# Nanobody interface review: a PepSY domain-containing protein

Target, a PepSY domain-containing protein from Alphaproteobacteria: MKTPLIIATLIATFAPAAAFATDDCPSVPRDQWLSVAAITAKAEKLGYKVRKVEVDDGCLEAYATDKAGKRVEIYFHPGTGNVVKVKADD

Starting nanobody, numbered sequentially along the chain: QVQLVESGGGLVQAGGSLRLSCAASGITFRLVILAWYRQDPGKQRALVARIELFGSTEYDDSVKGRFTISRDNAKNTVHLQMNSLKPEDTAVYYCNAFDLSNERDYWGQGTQVTVSS

Predicted structure:
């Protein structure tokens, strides 16, 4: 008579890397999206003058100019409002 | 961990040149606005030069025509070419990176520039 040793297996949960946040916007349900006004305000706080905000491939895309007047396209994650990509608007 | 490491400071005679370099690691360099600031004793840091993501630049009036900021996205570096140096340019110079993806500023430890007459 003896009880065998019970080895408790610790199940390590891992958080997936947010690798997709560096390339593209994820599929975010539209009811979780930030407003155009919120994205405009955020871009302006960052020092850009916004002309227009559009939906593009699951991102909120701001057409804007930097302080020197160079045209850029700023891609925002629609759920968090984080900048994920910036392109020169040639 | 984000690190900004300045180099290229030192002692130089008036009229001389220095090239400051800043190597960045642990950031998404393509999404950072880069700058050089200076600090005089007892004063707040002041902007010297800034460079945007696609090369647009801004300079303090006192350095226009003498200083040039540049970035090398392949090497994750920003530089300040300092020509026609004056004793008034003596300060600690700081590399700054503003990361658009998280709205955080990152700072180097500073490099001393001393211009003697």
């Amino acid at each position: 008579m003896k009880t065998p040793l019970i080895i408790a297996t610790l199940i390590a949960t891992f958080a997936p890397a947010a690798a997709f946040a560096t390339d593209d916007c994820p599929s975010v349900p539209r009811d979780q999206w930030l407003s155009v006004a919120a994205i405009t305000a955020k871009a302006e706080k960052l020092g850009y003058k916004v002309r227009k905000v559009e939906v593009d491939d699951g991102c909120l895309e701001a057409y804007a100019t930097d302080k020197a007047g160079k045209r850029v396209e700023i891609y925002f994650h629609p759920g968090t409002g984080n900048v994920v990509k910036v392109k020169a608007d040639d | 961990q984000v690190q900004l490491v300045e180099s290229g400071g030192g002692l130089v005679q008036a009229g001389g040149s220095l090239r400051l370099s800043c190597a960045a690691s642990g950031i998404t360099f393509r999404l950072v606005i880069l700058a050089w600031y200076r600090q005089d004793p007892g004063k707040q840091r002041a902007l010297v030069a800034r460079i945007e993501l696609f090369g647009s630049t801004e300079y303090d009036d006192s350095v226009k025509g003498r200083f040039t900021i540049s970035r090398d996205n392949a090497k994750n570096t920003v530089h300040l070419q300092m020509n026609s140096l004056k004793p008034e340019d003596t300060a600690v110079y700081y590399c700054n990176a503003f990361d658009l993806s998280n709205e955080r500023d990152y700072w180097g430890q500073g490099t001393q520039v001393t211009v003697s007459s």

All structures and effects on binding here are computed, not measured, and reflect how a structure prediction model scores the interface.

## CDR2 and its surroundings

Round 1 swaps E52S in the binder's CDR2 and comes out far behind the starting design in the prediction. E52 lies against target D66, an apparently unfavorable pairing of two acids, yet with serine the model cannot place the binder reliably. The glutamate's packing or its support of the loop may outweigh the repulsion.

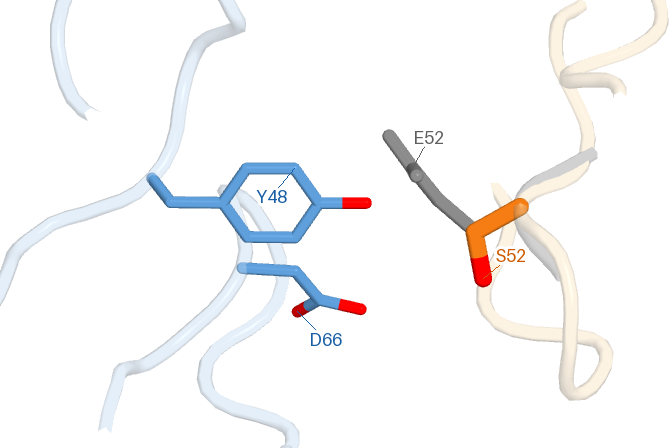
E52S near target Y48 and D66, with the old side chain gray, the new one orange and target residues blue. Only one of the repeated predictions is pictured each time, with dashes for its possible hydrogen bonds; the text goes by what most predictions agree on, which may be fewer bonds.

Round 2 tries T57V, which is expected to enhance affinity and becomes the current lead. Neither residue touches the target consistently, so contacts do not explain the gain.

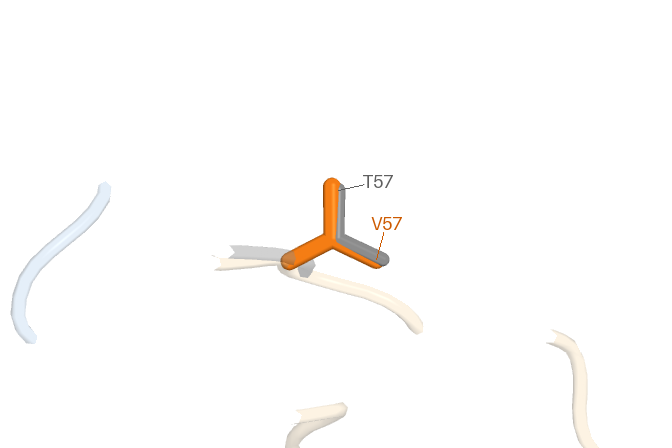
T57V, with no target residue close enough to draw.

Round 3 pairs F54V with D99L in CDR3 and is inferior by the score. Binder F54 covers target V72, V86, K87, A88 and K70; valine gives up V86 and K70, while position 99 has no stable contact either way. Binder R30 gains a hydrogen bond to the target's V84 backbone, but binder E58 loses its salt bridge to target K67. This round cannot separate the swaps.

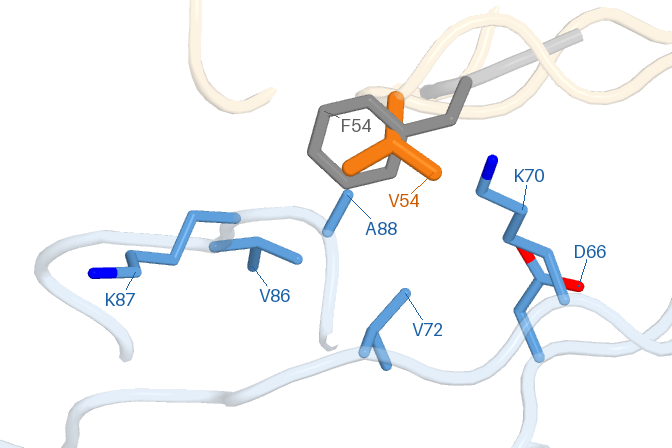
F54V beside target D66, K70, V72, V86, K87 and A88.

Round 4 combines E52G and S56T, and is expected to hurt badly. No dependable binding mode emerges. Both original residues meet target D66, S56 through a hydrogen bond, and round 1 suggests that losing E52 could be enough.

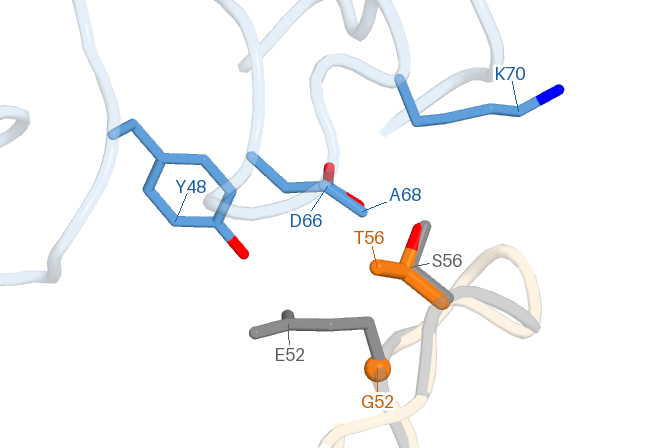
S56T and E52G overlaid on the earlier pose, near target Y48, D66, A68 and K70.

In round 5, L31F in CDR1 plus S56Y falls far behind in the prediction, leaving the binder's placement uncertain. Binder L31 rests against target K85 and V86, and S56 bonds to target D66. An aromatic ring may be too bulky at either site.

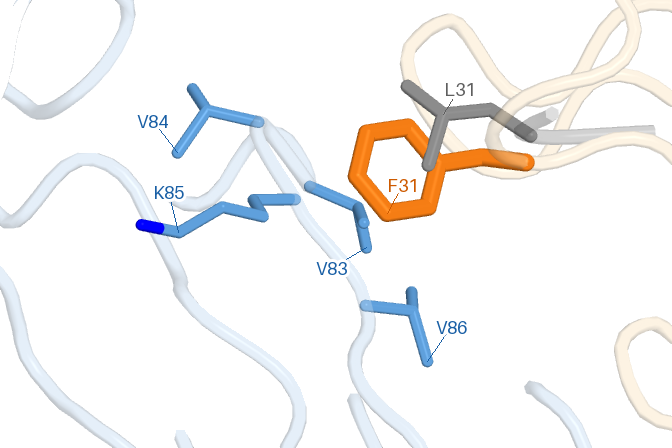
L31F overlaid on the earlier pose, near target V83, V84, K85 and V86.

Round 6 applies E52S, V57T and S101A, and is far inferior by the score. Again the model settles on no arrangement. Binder V57 has no lasting contact and S101 only grazes target N82 and V83, so E52S, which has this effect alone, is the likeliest cause.

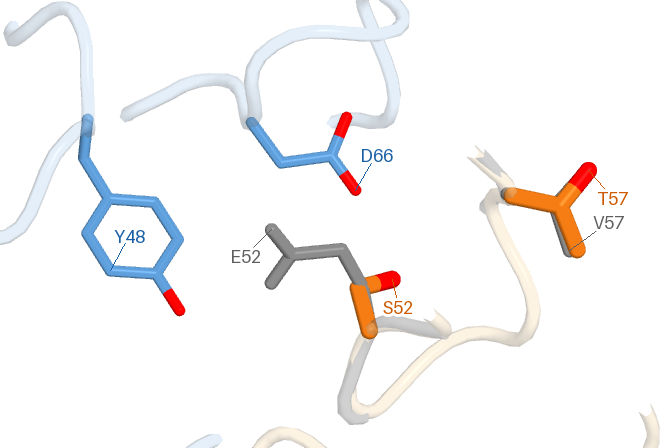
E52S and V57T overlaid on the earlier pose, near target Y48 and D66.

## Position 54 and the CDR3 edge

Round 7 brings S56E, S101N and E103G, together expected to reduce affinity. Binder E56 reaches target A68 and forms a salt bridge with K70, but replaces the hydrogen bond to D66 with a like-charge encounter. Glycine at binder 103 loses the salt bridge to target K42 and most contact with L46, while N101 stays peripheral. The new charge pair apparently does not cover these losses.

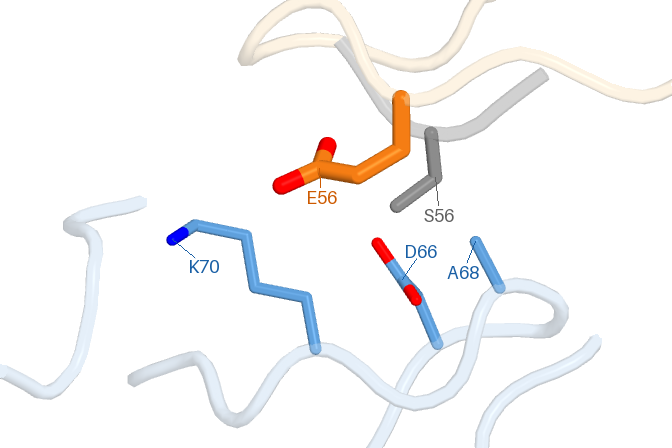
S56E beside target D66, A68 and K70.

Round 8, F54L alone, comes out behind in the prediction. Leucine keeps target K70, V86, K87 and A88 but misses V72, which may leave that hydrophobic spot less well covered. Binder L31 shifts from target V86 to V84, and binder E58 loses its bridge to K67.

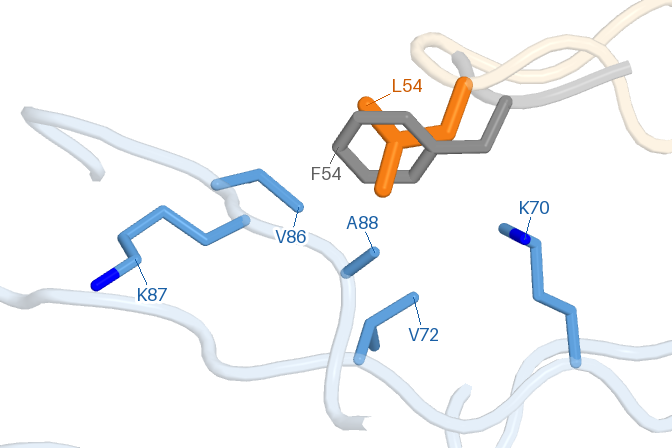
F54L beside target K70, V72, V86, K87 and A88.

Round 9 tests F54V alone and is about level with the current lead by the score, so it is not kept. Valine holds target V72, K87 and A88, while binder R30 bonds to the V84 backbone and L31 moves onto V83 and V84. The E58 bridge is lost here too, so contact with target V72 may be what separates valine from leucine. The result also points to D99L as the cost in round 3.

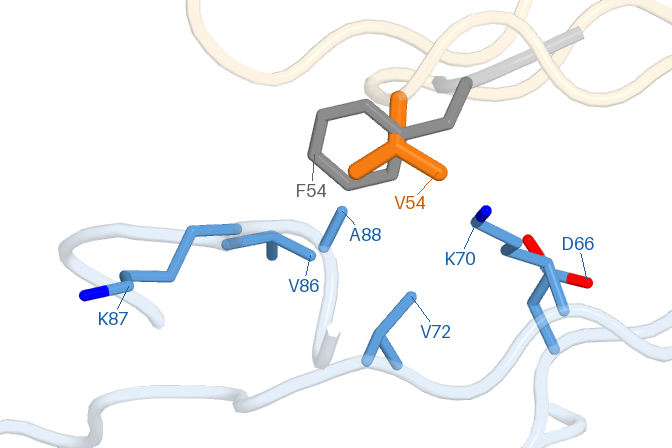
F54V beside target D66, K70, V72, V86, K87 and A88.

In round 10, E103A is expected to hurt. Alanine cannot pair with target K42 and scarcely reaches L46. The binder's S56 and E58 also lose their bonds to target D66 and K67. These polar losses probably outweigh the new contacts made by binder R30, L31 and L100.

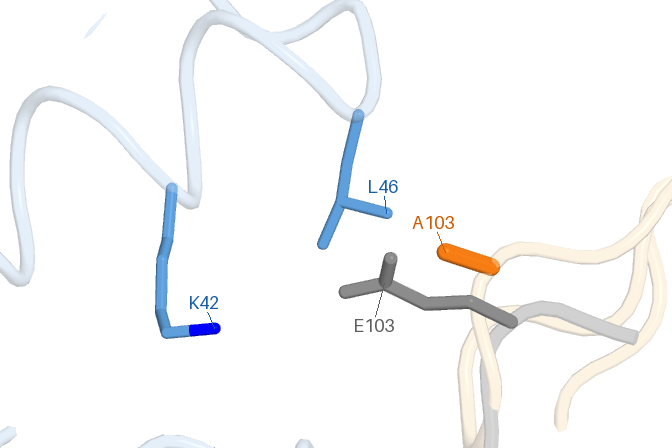
E103A beside target K42 and L46.

Round 11 combines F54E, E58W and S101G, and lands far behind in the prediction. The model finds no trustworthy complex. Placing an acid against target V72 and V86 and removing the partner of K67 are both plausible causes, but neither is isolated.

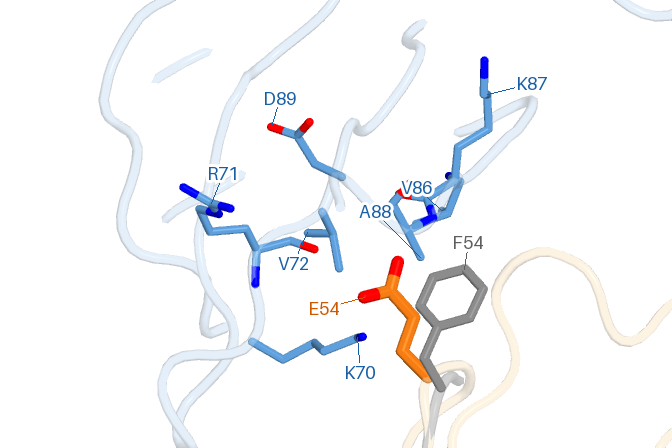
F54E overlaid on the earlier pose, near target K70, R71, V72, V86, K87, A88 and D89.

Round 12 joins F54V, E103A and R104K, and is superior by the score; all three enter the current lead. Binder V54 now contacts target V72, V86, K87 and A88, and R30 bonds to the V84 backbone. Unlike in round 10, binder S56 keeps its bond to target D66, and it also leans on K70. The bridges to target K42 and K67 are gone, and position 104 has no regular contact before or after. F54V alone is neutral, E103A alone is unfavorable and R104K is never isolated, so the credit belongs to the combination.

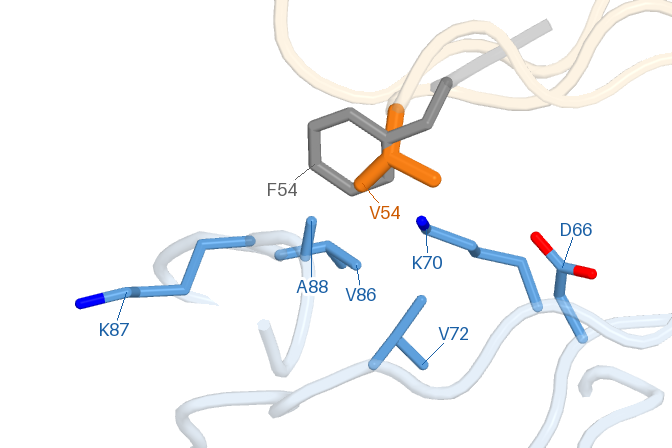
F54V beside target D66, K70, V72, V86, K87 and A88.

## CDR1 and the flanks of CDR2

Round 13, V32A in CDR1, is expected to reduce affinity sharply. Neither side chain holds a target contact, and binder L31 merely adds one with target V84. Contacts do not explain the drop; valine may support the loop from within.

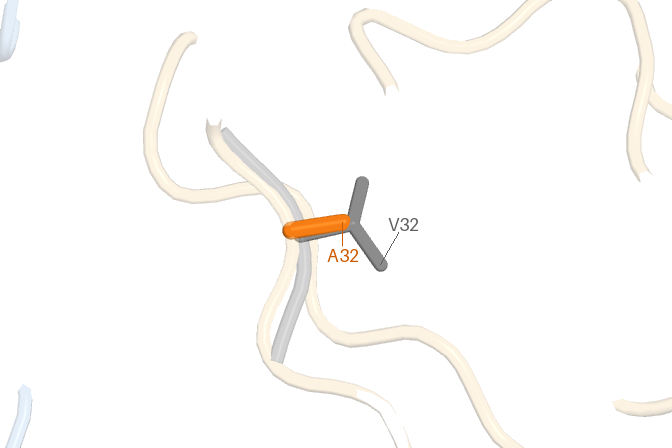
V32A, with no target residue close enough to draw.

Round 14 swaps R50Q and V57P, and is far inferior by the score. The binder docks differently: Q50 brushes target K45 and L46, whereas R50 sits near the like-charged K67, and position 57 loses its faint contact with target A68. Proline may distort CDR2, though either swap could cause the move.

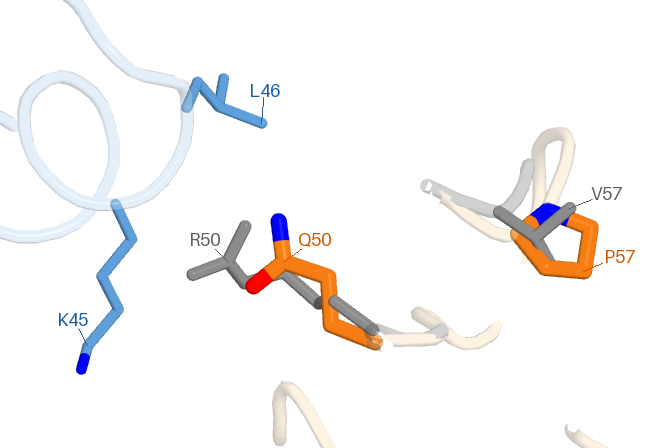
R50Q and V57P near target K45 and L46, with the old binder overlaid on the new pose.

Round 15 makes R50Y alone and comes out far behind in the prediction. Tyrosine removes the positive charge near target K67, yet the binder's position becomes unresolved. As with E52, an apparent repulsion is a poor guide. Binder R50 and E52 might stabilize each other, although that is only an inference.

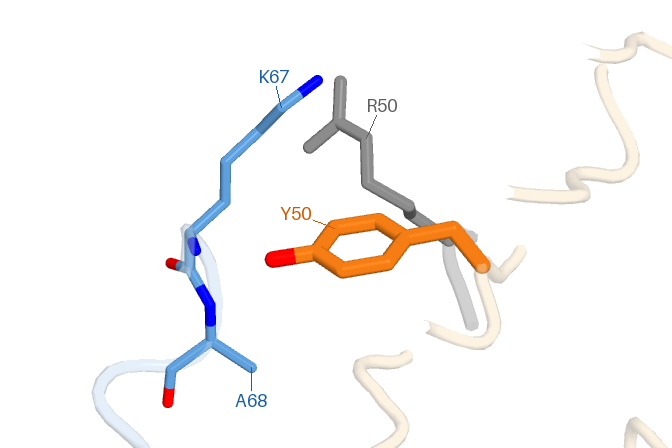
R50Y near target K67 and A68.

In round 16, L31R is expected to hurt greatly. Binder L31 sits against target V83, whereas arginine, in a different docking arrangement, bonds to the target's Q32 backbone and lies against L34. A long charged side chain seems ill suited to the original hydrophobic site.

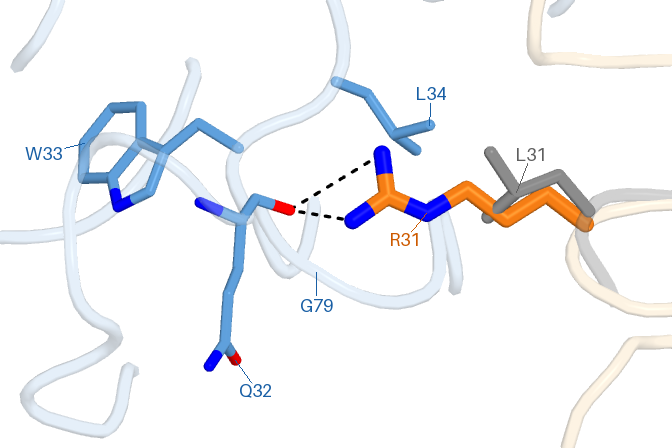
L31R near target Q32, W33, L34 and G79, with the old binder overlaid on the new pose.

Round 17 pairs R50V with S56V and is far inferior by the score. No credible docking remains. Valine at binder 56 cannot hydrogen-bond to target D66, and round 15 suggests that replacing R50 may suffice.

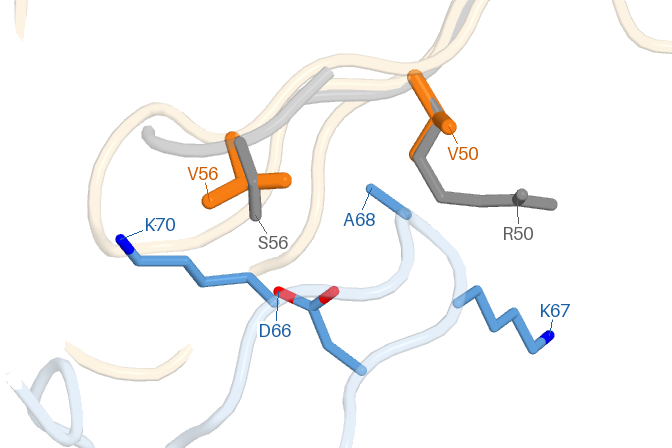
S56V and R50V overlaid on the earlier pose, near target D66, K67, A68 and K70.

Round 18, L53V with E58T, comes out ahead in the prediction, and both swaps are kept. Binder 53 still rests on target V86, and binder 58, already without its salt bridge, still only skims K67 and A68. The unchanged contacts do not explain the gain. Both new residues are β-branched and may steady the strands around CDR2.

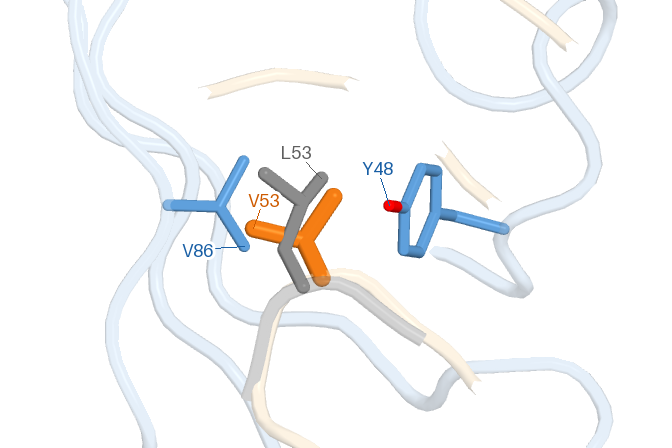
L53V beside target Y48 and V86.

## What this target wants

The best design carries L53V, F54V, T57V, E58T, E103A and R104K. It comes out far ahead of the start in the prediction, with a confidently modelled interface.

Final sequence: QVQLVESGGGLVQAGGSLRLSCAASGITFRLVILAWYRQDPGKQRALVARIEVVGSVTYDDSVKGRFTISRDNAKNTVHLQMNSLKPEDTAVYYCNAFDLSNAKDYWGQGTQVTVSS

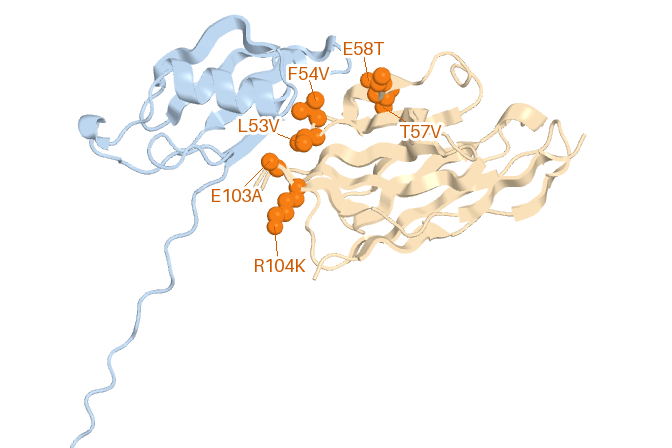
The final complex, with the target pale blue, the binder pale orange and side chains that differ from the start as orange spheres.

The predictions favor compact hydrophobic side chains on the target's strands: binder V53 on V86, V54 across V72, V86, K87 and A88, and L31 on V83 and K85. Binder R30 adds a hydrogen bond to the V84 backbone. On the helix side, binder F98 and L100 cover target L46, with L100 also reaching Y48.

Around target D66 and K67, they favor keeping binder R50 and E52 despite the like charges, along with a small hydrogen-bonding serine at 56, though that position is only ever changed alongside others. Valine is favored at binder 32 and 57, even with little or no target contact. The salt bridges to target K42 and K67 are dispensable in the final combination, but E103A alone is expected to hurt.

The predictions argue against replacing binder R50 or E52, shrinking V32, or putting arginine at 31 or leucine at 54. An aromatic at 31, an acid at 54 and proline at 57 are also suspect, though seen only in combinations.